A nanobody against an Actinomycetes antibiotic biosynthesis monooxygenase

A glutamate sits on a strand of this target, a charged residue among largely hydrophobic companions. The protein is an antibiotic biosynthesis monooxygenase from an Actinomycetes bacterium, and the site we will look at combines that strand surface with a neighbouring helical stretch.

Here is the target: MIVISGRMRFDPAHRDHALAEIAPVVAATATEEGNVHYRYYADLEDPNVLLLFEEWRDDEALQAHFAQPYVLSFLEQLPTLGMVEASVHRYDVSTKSLMG

And here is the starting nanobody: QVQLQESGGGLVQAGGSLRLSCVASGRTISRLVNVWFRQAPGKERKFVAAIVGPVSNYAESVKGRFTISRDNAKNTVHLQMNSLKPEDTAVYYCHSLLYFSFEFYWGKGTQVTVSS

The two are predicted to dock like this:
């Protein structure tokens, strides 16, 4: 399983527009067979910081996601949506276990 | 820095075939998303096909007729175009991106003209 963890800061003036462009990407990603989880979250102390948490069945599922034209379009648009900081990490996960 | 150079365009009769090539220099393409776009006169640039690792995706209008492939040893992306139609007439652009680093690269394009 592949986990993607992203932290992005948006210019306050563009945040609402960025959310509007993010919403259809979340909806479309949820329809991809290999997607286990894909969701944006707002930071509790700074609403201009969004956290992206993704779970993908395997590497091919993630590669299929990046082959989607709606994803390619969104990635190219991100700098114009007021994103001023970003850090994204990939985790190759051997085991996922429920703890609660 | 990545430079992309397309080749293989030309004039072909409907029903014919062409093979486009895009040679990359400056970086290995095996870690990139590689895409073909096309732009007909007076129209917006449209997605044709993408390849990411072993996975490929196609616009509905070209499925079954076009095949995207990658030759990592030659750092080259190909677009095999079969059963060509006049509506496939366009400038074809090679495009590459390195996801999450916001590096986007475009070729200069190659003309494909399909006569009826």
């Amino acid at each position: 399983m592949i986990v993607i963890s992203g932290r992005m800061r948006f210019d306050p003036a563009h945040r609402d527009h960025a959310l509007a462009e993010i919403a259809p990407v979340v909806a479309a990603t949820a329809t991809e067979e290999g997607n286990v989880h894909y969701r944006y979250y707002a930071d509790l102390e700074d609403p201009n910081v969004l956290l992206l948490f993704e779970e993908w069945r395997d590497d091919e599922a993630l590669q299929a996601h990046f082959a989607q034209p709606y994803v390619l379009s969104f990635l190219e648009q991100l700098p114009t949506l007021g994103m001023v900081e970003a850090s994204v990490h990939r985790y190759d996960v051997s085991t996922k276990s429920l703890m609660g | 820095q990545v430079q992309l150079q397309e080749s293989g365009g030309g004039l072909v009769q409907a029903g014919g075939s062409l093979r486009l090539s895009c040679v990359a220099s400056g970086r290995t393409i095996s870690r990139l998303v590689n895409v073909w776009f096309r732009q007909a006169p007076g129209k917006e640039r449209k997605f044709v096909a993408a390849i990411v690792g072993p996975v490929s995706n196609y616009a509905e209008s070209v499925k079954g007729r076009f095949t995207i492939s990658r030759d990592n040893a030659k750092n080259t992306v190909h677009l095999q175009m079969n059963s060509l139609k006049p509506e496939d007439t366009a400038v074809y652009y090679c495009h590459s991106l390195l996801y999450f680093s916001f590096e986007f690269y475009w070729g200069k394009g190659t003309q494909v003209t399909v006569s009826s």

The structures were modelled, and computation, not experiment, judged whether an edit strengthened binding, weakened it or left it alone. Residues are numbered sequentially along each chain, not by an antibody scheme.

At the start, the binder's CDR2 lay along the target helix bearing E60, Q63, A64, F66 and A67. CDR1 and the framework met target L72, while the aromatic residues of CDR3 reached F66, L75, M83 and V88, among others. Each step edited the best design so far, and every edit named is in the binder.

We began with V52S in CDR2, where the valine rested against target Q63, F66 and A67. The design scored above the starting nanobody, and the edit was kept. Serine made a hydrogen bond to Q63, which suggests that a small polar group suited this spot better than a branched hydrophobic one.

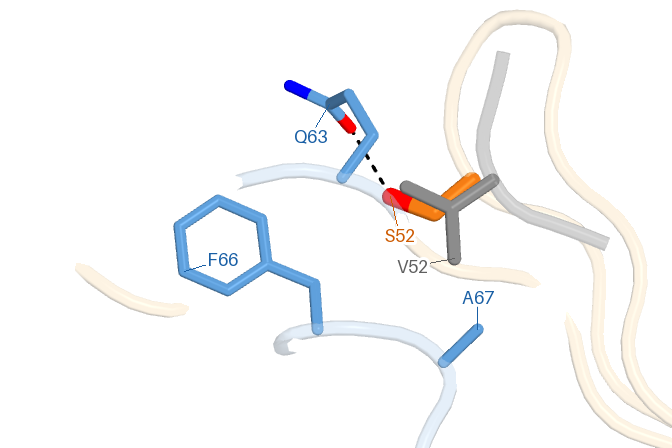
V52S beside target Q63, F66 and A67, with the old side chain gray, the new one orange and target residues blue. Throughout, dashed lines are the polar contacts of just the one model drawn; a bond that most other predictions lack is treated as absent in the text.

Next came L97F+Y99P in CDR3. The leucine touched target L72, and the tyrosine lay against F66, V71 and L75 while hydrogen bonding to the backbone of F66. The pair was predicted to bind better, and both edits were carried forward. F97 stayed on L72 and P99 on F66. Elsewhere, binder F37 and H95 gained contact with L72, and binder F100 reached target L52. Proline may have shaped the loop so that its neighbours fitted more closely, but neither edit was tested alone.

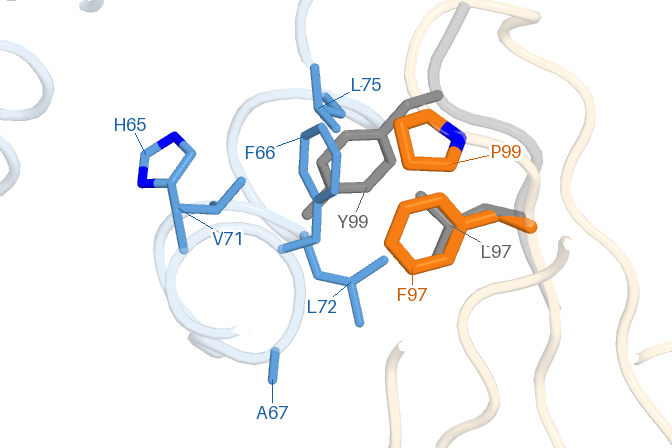
L97F+Y99P with target F66, V71, L72 and L75.

V55Y replaced a CDR2 valine that sat against target E60, Q63 and A64. It scored far below the best design so far. The complex could not be modelled reliably, so there were no new contacts to interpret. Perhaps the ring was too bulky to lie against the helix.

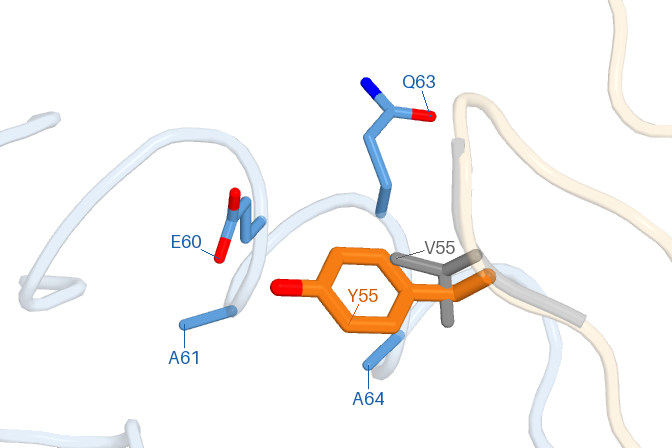
V55Y near target E60, A61, Q63 and A64.

With S52L we returned to the serine that was hydrogen bonded to target Q63. This design was predicted to bind far worse. Leucine touched Q63 and F66 but could not make the bond, and binder F37 and H95 came away from target L72. The larger side chain probably disturbed the seating of the nanobody.

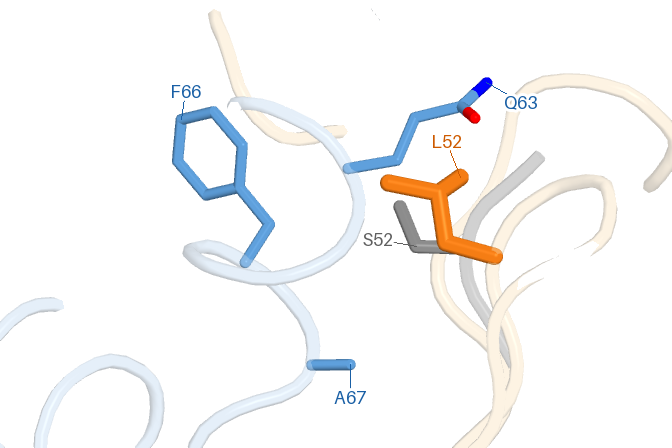
S52L beside target Q63, F66 and A67.

The following step was N34F+F100Y. In CDR1, N34 had no lasting contact with the target, whereas F100 in CDR3 nestled among target M8, L52, F66, L75 and V88. The result scored above the best design so far and replaced it, so both edits stayed. F34 also lacked a lasting contact. Y100 kept the ring's hydrophobic neighbours and added a hydrogen bond to target E54, the glutamate we opened with. A hydroxyl that partners a carboxylate in a greasy pocket is an attractive explanation, although an indirect contribution from N34F cannot be excluded.

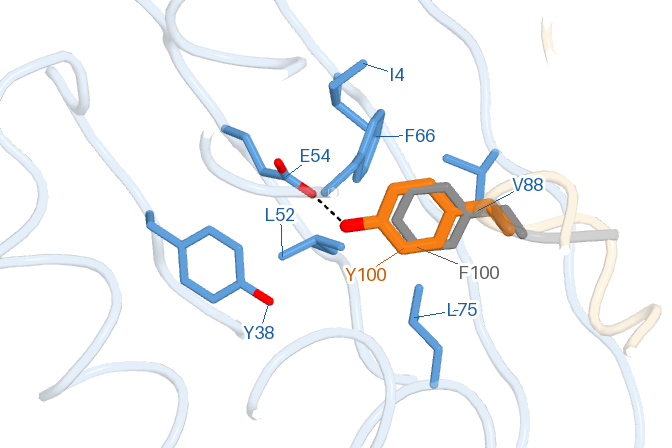
F100Y among target I4, Y38, L52, E54, F66, L75 and V88.

Y100D then exchanged that tyrosine, with its pocket contacts and its bond to target E54, for aspartate. Predicted binding was far worse. The aspartate found no stable partner, and binder V35, F37 and H95 lost target L72. A short acid presumably could not fill the pocket and would have been unwelcome near E54.

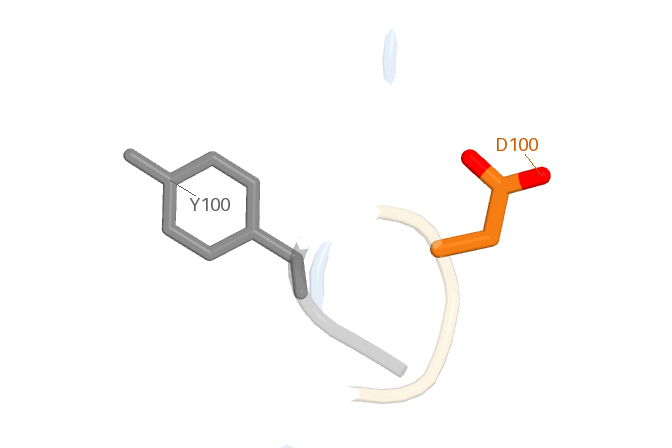
Y100D, with the earlier binder superimposed on the new pose.

S52T added a methyl group to the serine, which at this point touched target F66 as well as bonding to Q63. The design scored far below the best design so far. Threonine still touched both residues, but despite its hydroxyl it made no hydrogen bond to Q63. Taken with valine and leucine, this suggests that the position had little room for branching and favored a hydroxyl free to turn toward Q63.

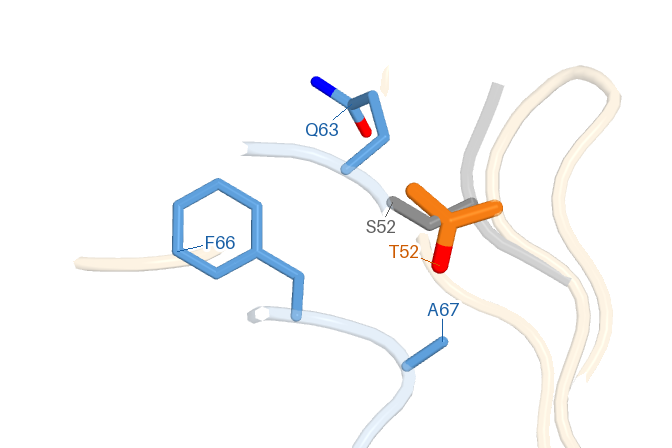
S52T beside target Q63, F66 and A67.

V55P+N57S changed two CDR2 residues, the valine on target E60, Q63 and A64, and an asparagine that leaned on target A67 and bonded to its backbone. The pair was predicted to bind worse. Proline kept the valine's partners, while serine kept the backbone bond without the packing. The shorter side chain or a constrained loop could have been responsible, and this step cannot separate them.

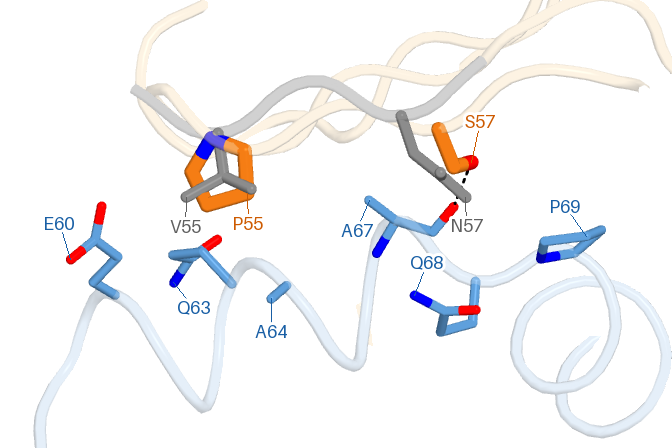
V55P+N57S along target E60, Q63, A64 and A67.

In G53V+Y100L, the CDR2 glycine had only grazed target Q63, and the tyrosine had occupied the pocket beside E54. This combination scored far below the best design so far. Valine likewise just brushed Q63. Leucine retained target F66 and V88 but lost M8, L52, L75 and the bond to E54. An underfilled pocket is a likely cause, though replacing glycine may also have strained CDR2.

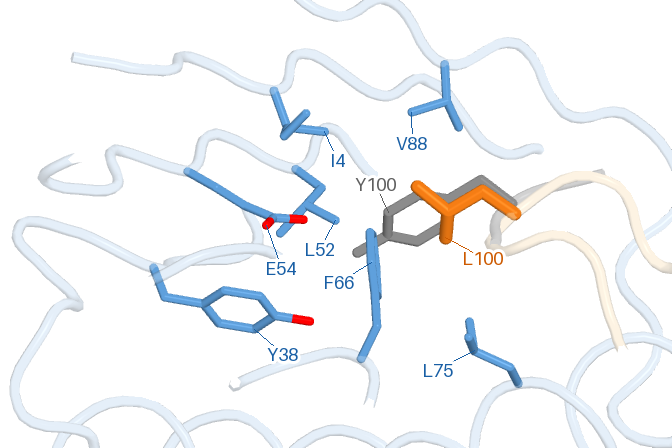
Y100L among target L52, E54, F66, L75 and V88.

V55D put an acid in place of the valine lying on target E60, Q63 and A64. It was predicted to bind far worse. Aspartate held only A64, and over in CDR3, binder Y100 lost target L52 and L75. Repulsion from E60, together with the loss of a compact hydrophobic surface, could account for this.

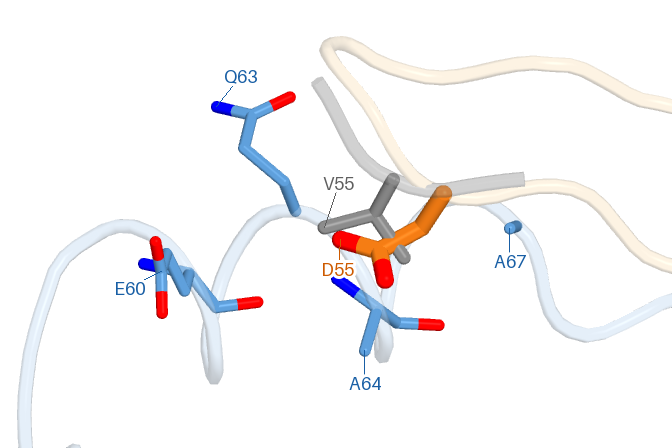
V55D near target E60, Q63, A64 and A67.

S52T+Y100G altered both the serine bonded to target Q63 and the tyrosine bonded to target E54. The design scored far below the best design so far, and no dependable binding arrangement emerged. Threonine had already been costly alone, and removing the pocket's ring probably added to the trouble.

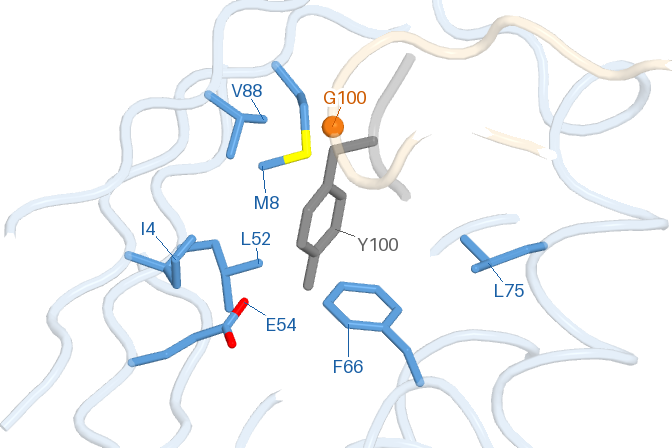
Y100G with target M8, L52, E54, F66, L75 and V88.

Then came N57F+F97D. The asparagine had bonded to the backbone of target A67, and the phenylalanine had rested on target L72. Predicted binding was worse. F57 touched A67 and P69 without the hydrogen bond, while D97 only skimmed L72 and L75. Either the missing bond or a charge beside those leucines could explain the decline.

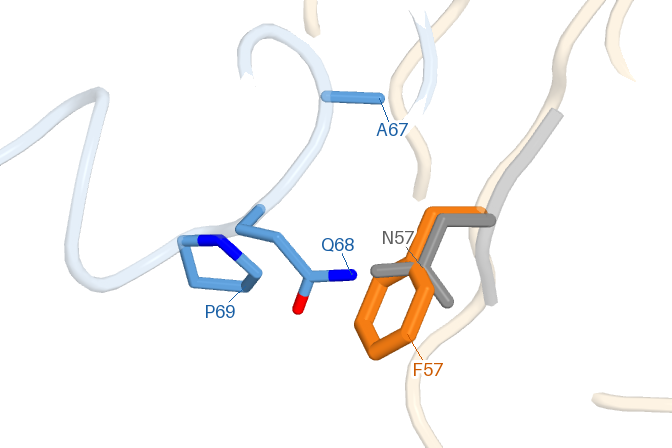
N57F beside target A67, Q68 and P69.

Y100R placed a positive charge where the tyrosine had met target E54 and its hydrophobic neighbours. It scored far below the best design so far. Arginine formed no salt bridge with E54 and made only glancing contact with target V88. Apparently an opposite charge was no substitute for a ring that fitted the pocket.

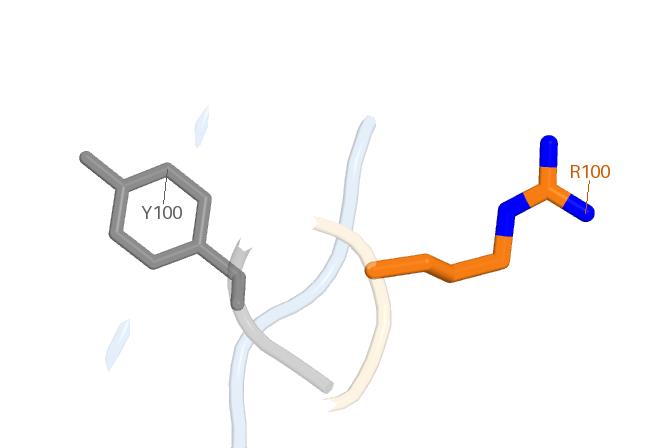
Y100R, with the earlier binder superimposed on the new pose.

P99S+Y100D changed the proline on target F66 together with the adjacent tyrosine in the pocket. The pair was predicted to bind far worse. Serine still touched F66, but aspartate again had no settled contact, and binder R31 came close to the like-charged target R90. Y100D alone had caused a large drop, so we learn little about the serine.

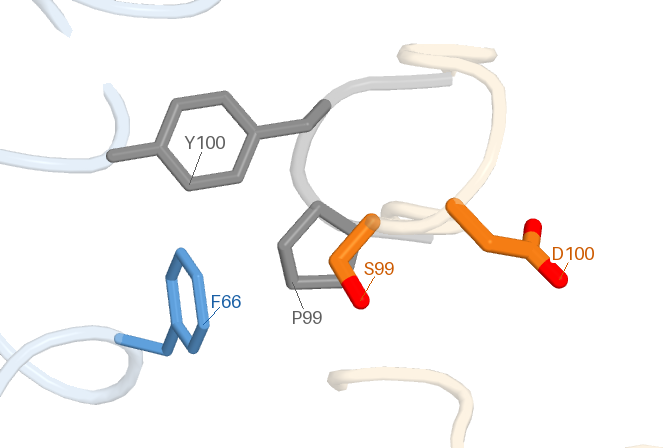
P99S+Y100D near target F66, with the earlier binder superimposed on the new pose.

A50S added a hydroxyl to a CDR2 alanine that touched target A67. It scored about level with the best design so far and was not carried forward. Serine kept the contact and added a hydrogen bond to the backbone of A67. That bond may only have repaid the cost of taking the hydroxyl out of water.

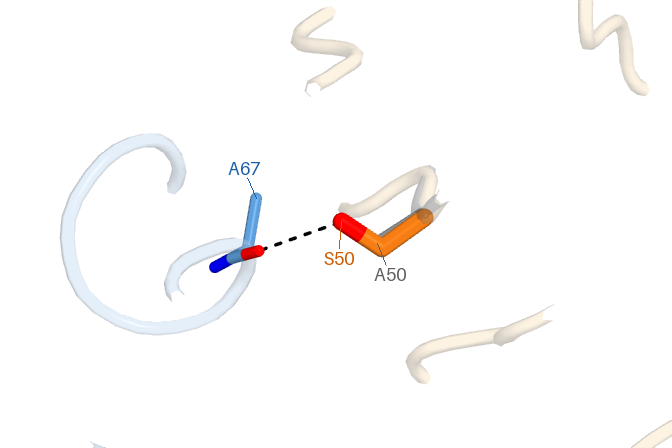
A50S beside target A67.

V33I+Y100L edited a CDR1 valine resting on target F66 and the tyrosine that reached E54. The result scored far below the best design so far. Isoleucine preserved the F66 contact, but leucine held only target V88. As with the earlier leucine design, the contacts point toward poor filling of the pocket, although Y100L was never tried alone.

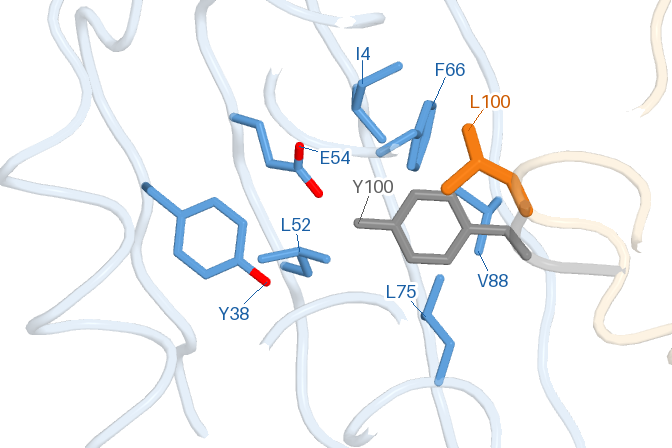
Y100L with target I4, Y38, L52, E54, F66, L75 and V88.

F104H changed a CDR3 phenylalanine that lay across target L72, L75 and E76. It was predicted to bind far worse. Histidine touched L75 and bonded to its backbone but gave up L72 and E76, and binder H95 lost its own hydrogen bond to E76. The smaller, more polar ring probably covered this patch too poorly for the new bond to compensate.

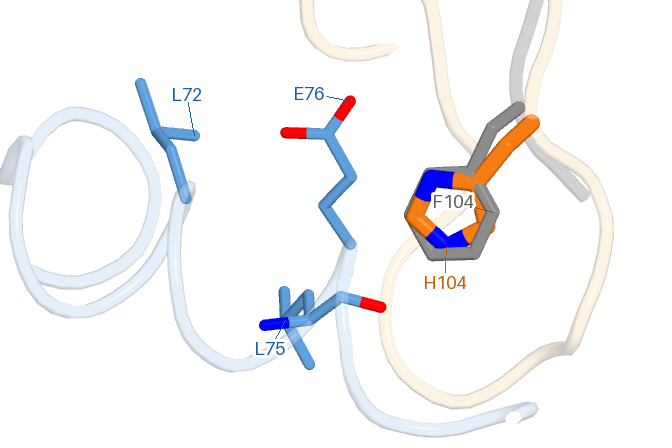
F104H against target L72, L75 and E76.

The best design overall therefore carried V52S+L97F+Y99P+N34F+F100Y. It scored far above the starting nanobody, and its interface was modelled with confidence.

Here is its sequence: QVQLQESGGGLVQAGGSLRLSCVASGRTISRLVFVWFRQAPGKERKFVAAISGPVSNYAESVKGRFTISRDNAKNTVHLQMNSLKPEDTAVYYCHSFLPYSFEFYWGKGTQVTVSS

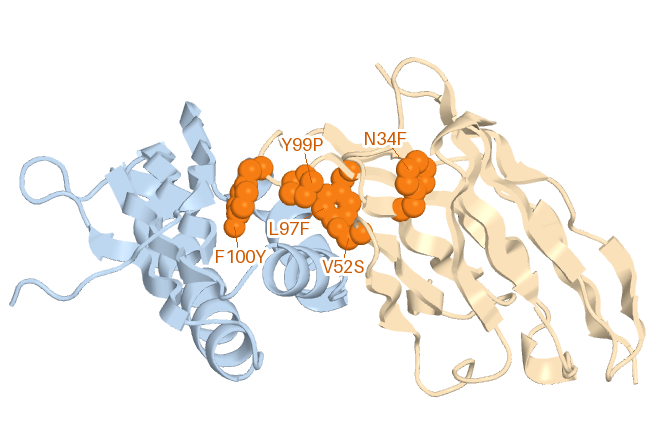
The whole final complex, with the target pale blue, the binder pale orange and the side chains that differ from the start as orange spheres.

So what does this target want from a binder? The predictions favor an aromatic ring at binder position 100, filling the pocket of target M8, L52, F66, L75 and V88, with tyrosine also able to bond to E54. Every design with a charged residue, leucine or glycine there scored far lower. They also favor hydrophobic cover around the pocket. Binder F104 spanned target L72, L75 and E76, and histidine was a poor replacement. In the final model, binder V35, F37, H95 and F97 gathered on L72, V33 and P99 met F66, and F102 reached L78, P79 and M83, though their individual contributions were not isolated.

Along the helix facing CDR2, the predictions favor modest side chains: serine at binder position 52 to bond with target Q63, valine at 55 and, less certainly, asparagine at 57 against A67. They argue against branching at 52 and against a large ring or an acid at 55. They also caution against valuing a hydrogen bond for its own sake, since a new one brought no predicted gain at position 50 and did not offset the lost packing at 104.